Designing a minibinder for a PIN domain-containing protein

The target is a PIN domain-containing protein from the TACK group.

Target sequence: MKRGEKMKKELAGNMVFDASVIVELLSATKRGKIVKEKLKSGELFAFTTELDITEALYILCRKIGFNNALTKINALKRSGYIEIFEISPLIETAALYKCSRAIALSDCFTLSLAKYLSSPALFAHKEEELLREMEKEPFDVEILFLDELV

Starting binder sequence: NGLTPEQHIEKKKKKILKVKEKDAKDAVSLLVDYTRFVVDRGGLSKEEKIKMIEKILEEFEEVVNEFSGDDLALLYKGLAEIV

In silico complex, binder last:
Amino acid sequence: MKRGEKMKKELAGNMVFDASVIVELLSATKRGKIVKEKLKSGELFAFTTELDITEALYILCRKIGFNNALTKINALKRSGYIEIFEISPLIETAALYKCSRAIALSDCFTLSLAKYLSSPALFAHKEEELLREMEKEPFDVEILFLDELV
Amino acid sequence: NGLTPEQHIEKKKKKILKVKEKDAKDAVSLLVDYTRFVVDRGGLSKEEKIKMIEKILEEFEEVVNEFSGDDLALLYKGLAEIV
């Protein structure tokens, strides 16, 4: 148990990963390494959408080229440490978020999956658009930021 | 969900063996992809990667022993590319 108990959420349990978290993981950043160790220990179990995978792939592609990015993405997909959901059952809820909120469509699908699974959505960093929407009206899903947890 | 490291490995072994029943090359690829994910940690020396791969081969001995001939050669070729 962490010092002080009940201070903040831990990087543990079921979480829906935004593409930014997948990029941290596959780029082996300081925080990405912590995420990987938590996955390997069984403390953290990851879910994501096909759109988050697509976004992580193109972000990595711009950094390390398409073949290297695809190799890392496929290694993650086939590792068993992340579960990837098709977007079809998420459409209505994602559209509702997009209709009422000024955030990216991919984030709407991330939040839609978080609602579907009753699990937090994890983003790597506080983004201005998302924070502005959270301040305007709280979301009906828990939103966590990796850079605040580790 | 919430699997221990041992439980995750056992689940992975079963998956690889099930895939092997239909496509031995894909089963090899699955073990190589798993290994790549586990080993890929920036900053590791070649020797450190080799030790991690050796540990994975030991952990997955049951699966590795089911491969022979060209499939086993393909497995080691894929693992060598990770190093």

All structures and binding effects described here are predicted by computation rather than measured in a laboratory.

Q: The starting binder is the first template, meaning the best design so far. What happens on changing its aspartate 33 to proline, in helix 2?

A: The change is expected to hurt badly. Asp33 lies against the target's Ala75 and Arg78, forming a salt bridge with the arginine, whereas the variant cannot be placed reliably on the target. Proline removes the charge and lacks the backbone NH that a helix uses for hydrogen bonding, so either loss could be responsible.

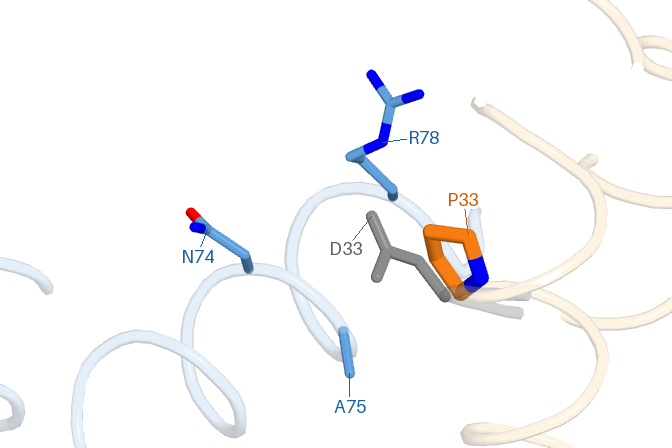
Aspartate 33 to proline, overlaid on the template's pose, with the old side chain gray, the new one orange and target Asn74, Ala75 and Arg78 blue. The close-ups each come from a single predicted structure, whose polar contacts are dashed; the discussion ignores those that don't recur across predictions.

Q: What comes of changing arginine 36 to phenylalanine, also in the binder's helix 2?

A: This is a better predicted binder and becomes the template. Arg36 rests against target Thr71 and Ala75; Phe36 keeps both and adds Lys72, although binder Phe37 loses contact with target Leu25. The ring probably suits the lysine's hydrocarbon stem better than another positive side chain does.

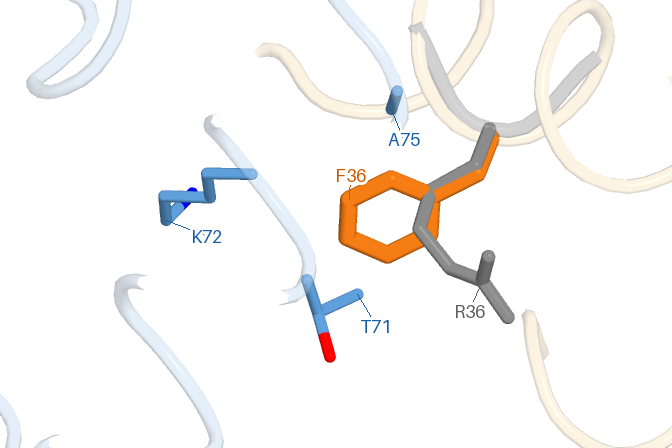
Arginine 36 to phenylalanine, with target Thr71, Lys72 and Ala75.

Q: Next along that helix, how does phenylalanine 37 to tryptophan fare?

A: The modelled interaction gets much weaker. Phe37 nestles among target Lys36, Ala75, Leu76, Ser79 and Tyr81, and its backbone hydrogen-bonds to that lysine. With tryptophan, no dependable binding arrangement emerges, suggesting that the larger ring does not fit.

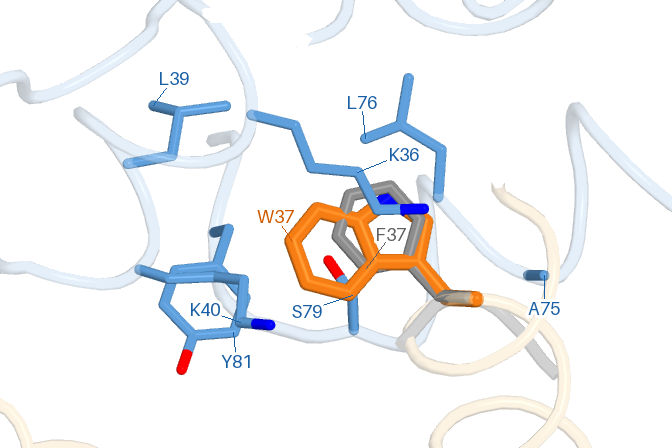
Phenylalanine 37 to tryptophan, with target Lys36, Leu39, Lys40, Ala75, Leu76, Ser79 and Tyr81.

Q: What if the binder's helix 2 has phenylalanine 36 changed to asparagine?

A: The result is a poorer predicted binder. Asn36 still meets target Ala75 but gives up the ring's contacts with Thr71 and Lys72. A short polar side chain apparently covers too little of this surface.

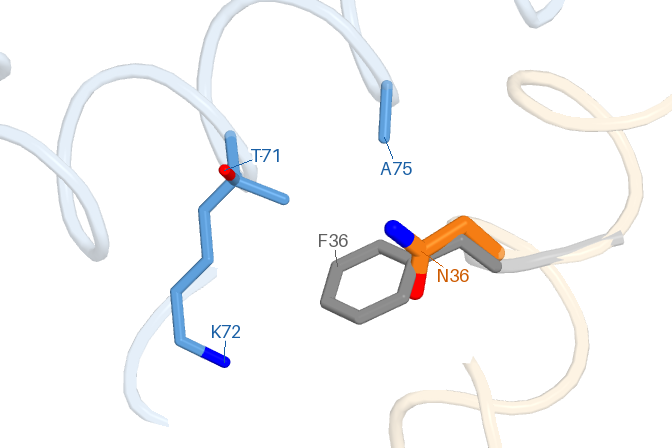
Phenylalanine 36 to asparagine, beside target Thr71, Lys72 and Ala75.

Q: How does the binder respond to changing leucine 30 to methionine, earlier in helix 2?

A: Predicted binding is about the same, and the template keeps leucine. Both side chains lean on target Arg78, presumably offering it a similar nonpolar surface.

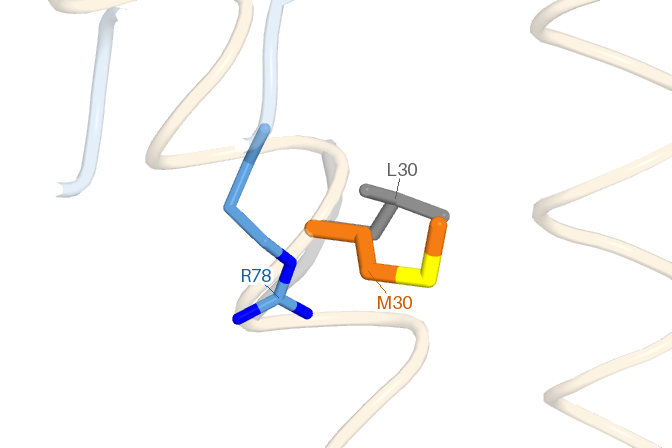
Leucine 30 to methionine, with target Arg78.

Q: In the binder's loop after helix 2, what does arginine 41 to glutamine do?

A: It is expected to help, and the change joins the template. Arg41 forms a salt bridge with target Glu37, while Gln41 only grazes target Ala28, Lys33 and Lys40. These contacts do not explain the gain, though removing a positive charge near several lysines may ease repulsion.

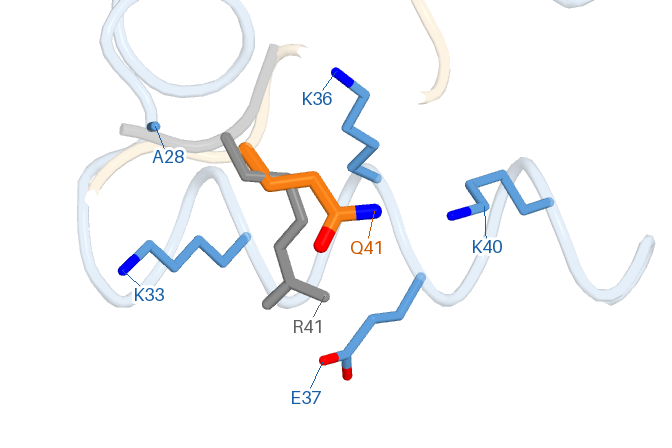
Arginine 41 to glutamine, with target Ala28, Lys33, Lys36, Glu37 and Lys40.

Q: This step changes lysine 14 to glutamate in the binder's helix 1. What follows?

A: The modelled interaction is essentially unchanged, so Lys14 stays. Neither residue makes lasting contact with the target, which is probably why reversing the charge matters so little.

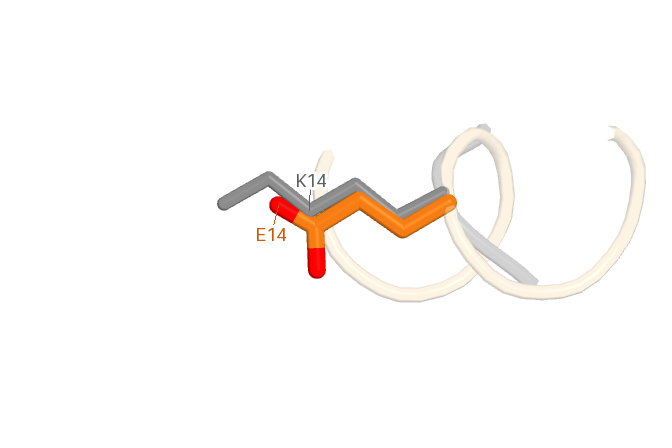
Lysine 14 to glutamate, with no target residue near enough to draw.

Q: What is the effect of phenylalanine 37 to threonine in the binder's helix 2?

A: This is a far poorer predicted binder. The ring's seat among target Lys36, Ala75, Leu76, Ser79 and Tyr81 gives way to an uncertain placement of the whole binder. Since both smaller threonine and larger tryptophan fare badly, the site seems to need phenylalanine's particular size and shape.

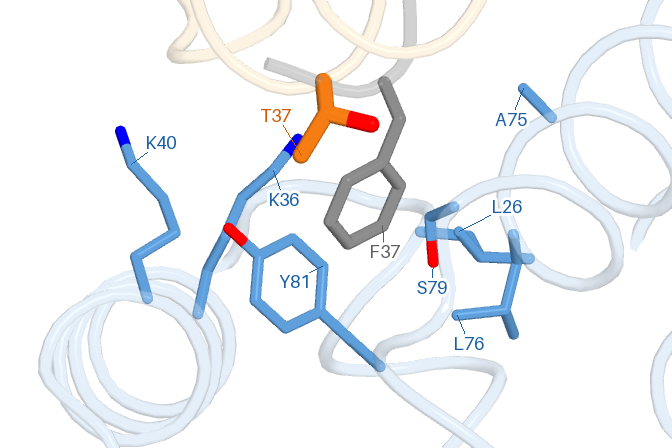
Phenylalanine 37 to threonine, overlaid on the template's pose, with target Leu26, Lys36, Lys40, Ala75, Leu76, Ser79 and Tyr81.

Q: And histidine 8 to glutamate, in the binder's helix 1?

A: The change is expected to hurt greatly. His8 hydrogen-bonds to the backbone of target Ser79 and lies against Gly80 and Tyr81; the variant finds no trustworthy position. Glutamate has no ring and, when charged, cannot donate a side-chain hydrogen bond, either of which could matter here.

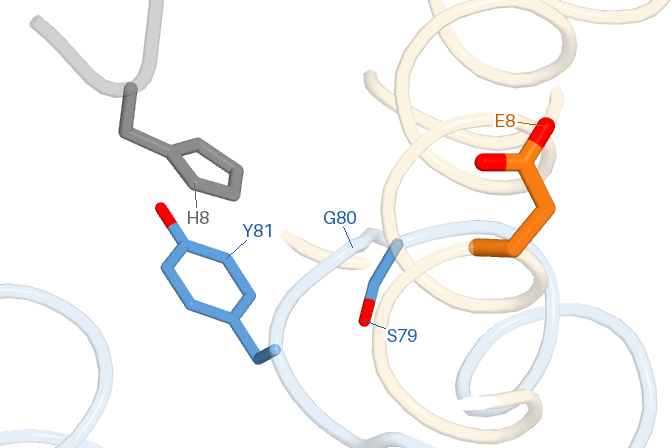
Histidine 8 to glutamate, overlaid on the template's pose, with target Ser79, Gly80 and Tyr81.

Q: Near the start of that helix, what results from proline 5 to phenylalanine?

A: The modelled interaction becomes far weaker. Pro5 sits against target Ser41, but Phe5 merely brushes Lys40, Ser41 and Tyr81. A new contact between binder Lys12 and target Ser79 does not compensate. Compact proline may fit this edge better, or help to start the helix.

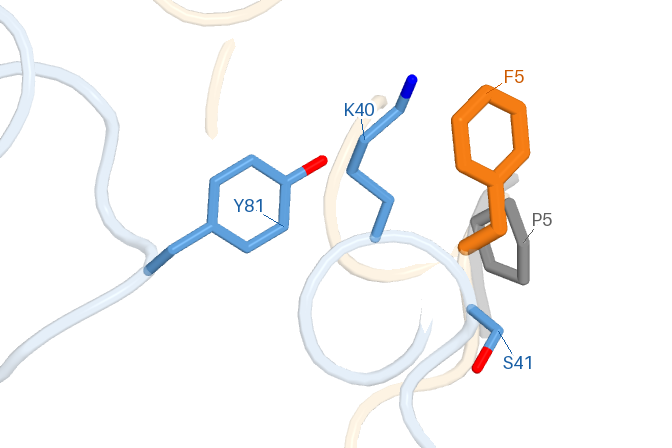
Proline 5 to phenylalanine, with target Lys40, Ser41 and Tyr81.

Q: Farther along the binder's helix 1, how does lysine 12 to methionine turn out?

A: The modelled interaction gets stronger, and Met12 is carried forward. Lysine's hydrogen bond to the backbone of target Arg78 is replaced by methionine's contact with Ser79. A neutral, flexible chain may do better because it covers the surface without bringing positive charge near that arginine.

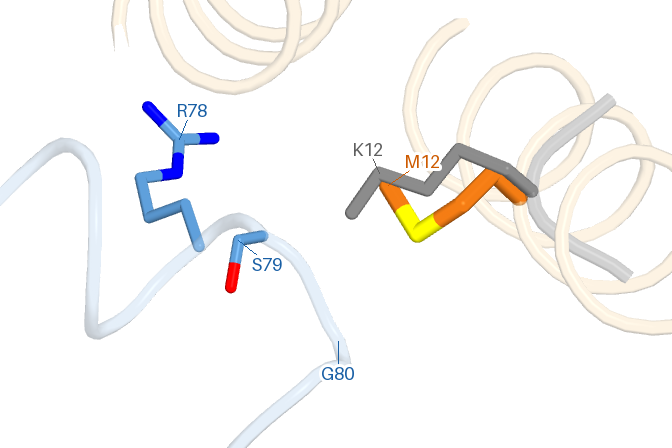
Lysine 12 to methionine, with target Arg78, Ser79 and Gly80.

Q: What does phenylalanine 36 to alanine do in the binder's helix 2?

A: It is expected to hurt. Where the ring spans target Thr71, Lys72 and Ala75, alanine scarcely reaches Ala75, although binder Asp33 regains contact with that residue. Together with the asparagine result, this suggests that the ring itself contributes, beyond simply replacing the original arginine's charge.

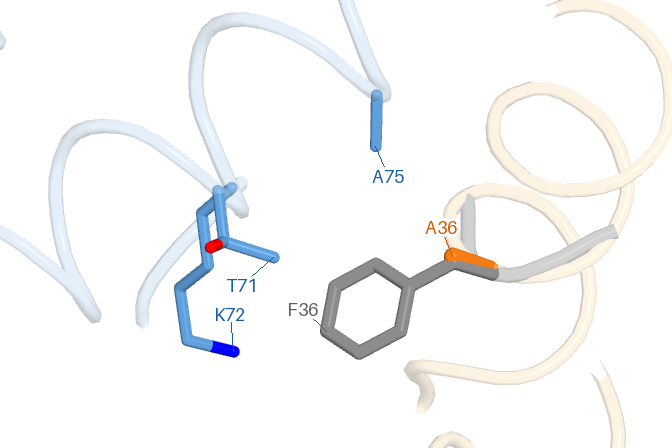
Phenylalanine 36 to alanine, near target Thr71, Lys72 and Ala75.

Q: How does aspartate 40 to threonine, in the loop after helix 2, affect the binder?

A: It makes a poorer predicted binder. The backbone hydrogen bond to target Lys36 survives, but the salt bridge with target Lys72 is lost. Binder Gly42 gains a backbone hydrogen bond to target Lys33, apparently too little to replace the charge pair.

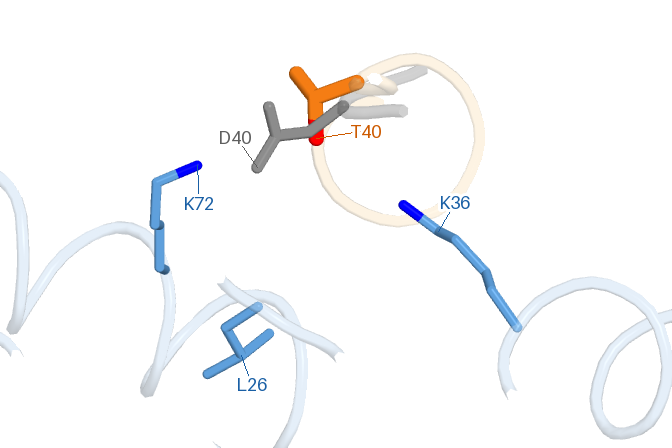
Aspartate 40 to threonine, with target Leu26, Lys36 and Lys72.

Q: This step changes aspartate 33 to phenylalanine in the binder's helix 2. What is the outcome?

A: The modelled interaction weakens sharply. Asp33 rests on target Arg78 and pairs with its charge, whereas the variant has no convincing fit to the target. Phenylalanine is compatible with a helix, so the lost salt bridge is a plausible cause shared with proline, though bulk may also interfere.

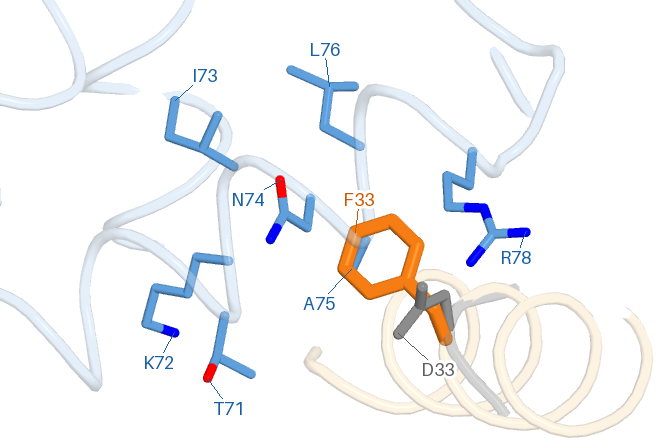
Aspartate 33 to phenylalanine, overlaid on the template's pose, with target Thr71 through Leu76 and Arg78.

Q: What happens with histidine 8 to threonine in the binder's helix 1?

A: The variant is a much poorer predicted binder. Thr8 still touches target Tyr81, as binder Tyr34 now does too, but the hydrogen bond to target Ser79 and the contact with Gly80 disappear. Neither threonine nor glutamate seems able to match histidine's combination of reach, ring and hydrogen bonding.

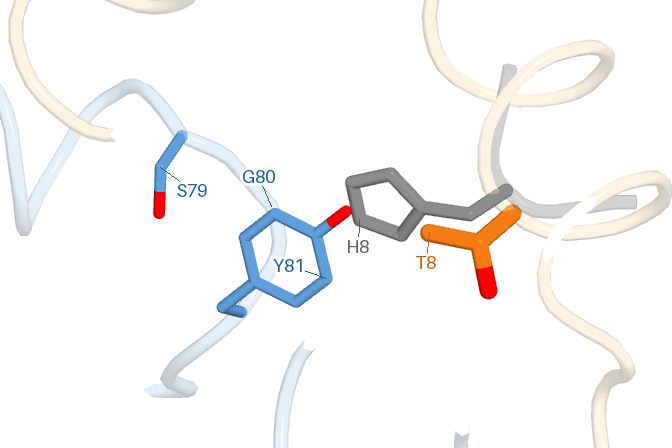
Histidine 8 to threonine, with target Ser79, Gly80 and Tyr81.

Q: What about leucine 30 to tryptophan in the binder's helix 2?

A: It is expected to make little difference, and Leu30 remains. Tryptophan lies against target Arg78 just as leucine and methionine do, so this position appears to tolerate extra bulk without profiting from it.

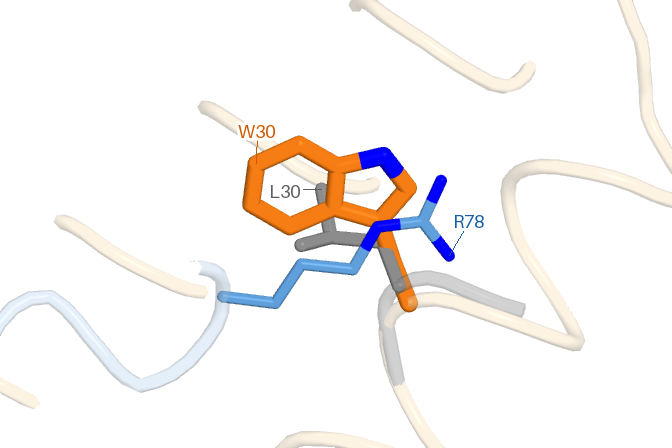
Leucine 30 to tryptophan, beside target Arg78.

Q: A turn along the same helix, how does tyrosine 34 to tryptophan fare?

A: The modelled interaction gets weaker. Both rings contact target Ser79, so the contacts leave the loss unexplained. Tyrosine's narrower shape or its hydroxyl may suit the site better.

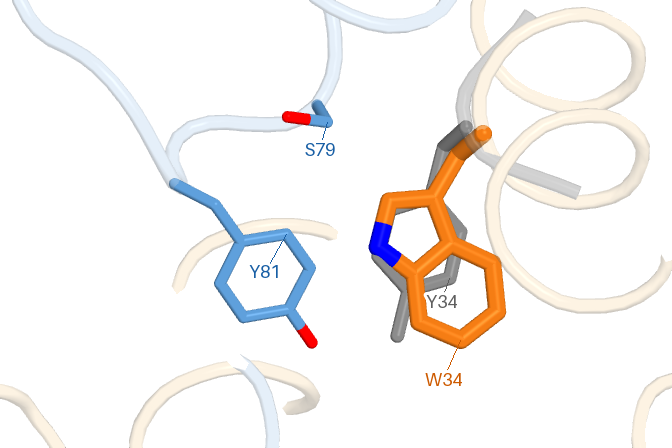
Tyrosine 34 to tryptophan, with target Ser79 and Tyr81.

Q: In the binder's loop after helix 2, what comes of aspartate 40 to serine?

A: This change is expected to hurt. Like threonine, serine keeps the backbone hydrogen bond to target Lys36 and loses the salt bridge with Lys72. Their agreement points to the negative charge as the useful feature.

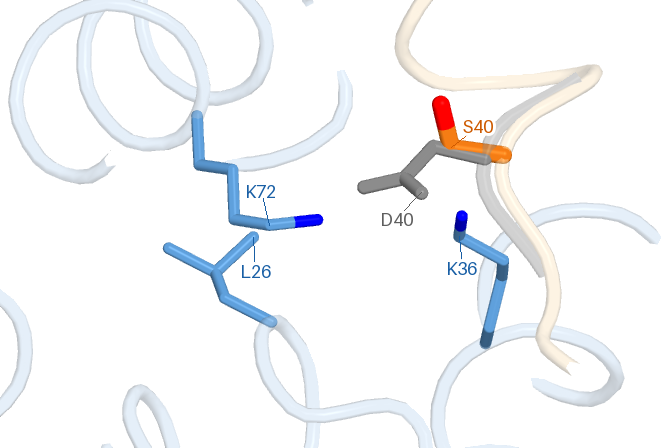
Aspartate 40 to serine, with target Leu26, Lys36 and Lys72.

The best design carries arginine 36 to phenylalanine, arginine 41 to glutamine and lysine 12 to methionine. It is a far better predicted binder than the start, and its interface is modelled with confidence.

Final binder sequence: NGLTPEQHIEKMKKKILKVKEKDAKDAVSLLVDYTFFVVDQGGLSKEEKIKMIEKILEEFEEVVNEFSGDDLALLYKGLAEIV

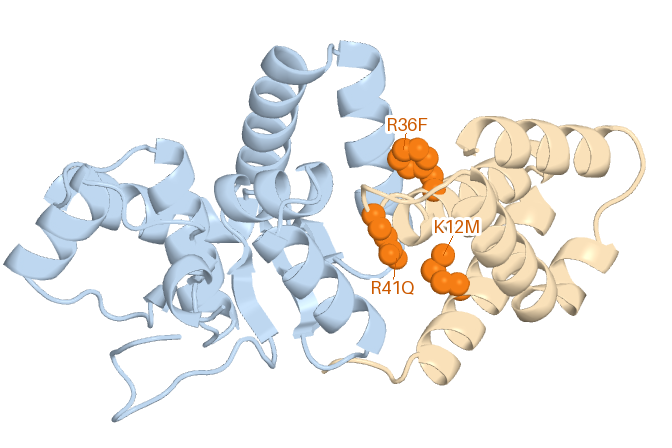
The whole final complex, with the target pale blue, the binder pale orange and the side chains that differ from the start as orange spheres.

Against this target, the predictions favor a binder with Phe37 in the pocket around target Leu76 and Tyr81, and Phe36 across target Thr71, Lys72 and Ala75. They favor negative side chains facing the target's positive ones: binder Asp33 and the untested Asp26 at Arg78, and binder Asp40 at Lys72. On the binder's helix 1, they prefer compact Pro5, hydrogen-bonding His8 and nonpolar Met12. Elsewhere on the binder, neutral glutamine is preferred to arginine at 41 and tyrosine to tryptophan at 34, while 30 accepts several hydrophobic residues and 14 tolerates a charge reversal.

The predictions weigh against resizing the binder's Phe37, shrinking Phe36, replacing His8, putting a bulky ring at 5 or giving up the aspartates at 33 and 40. Every retained change removes a positive charge, which suggests avoiding lysine and arginine at binder positions 12, 36 and 41, close to the target's own basic residues.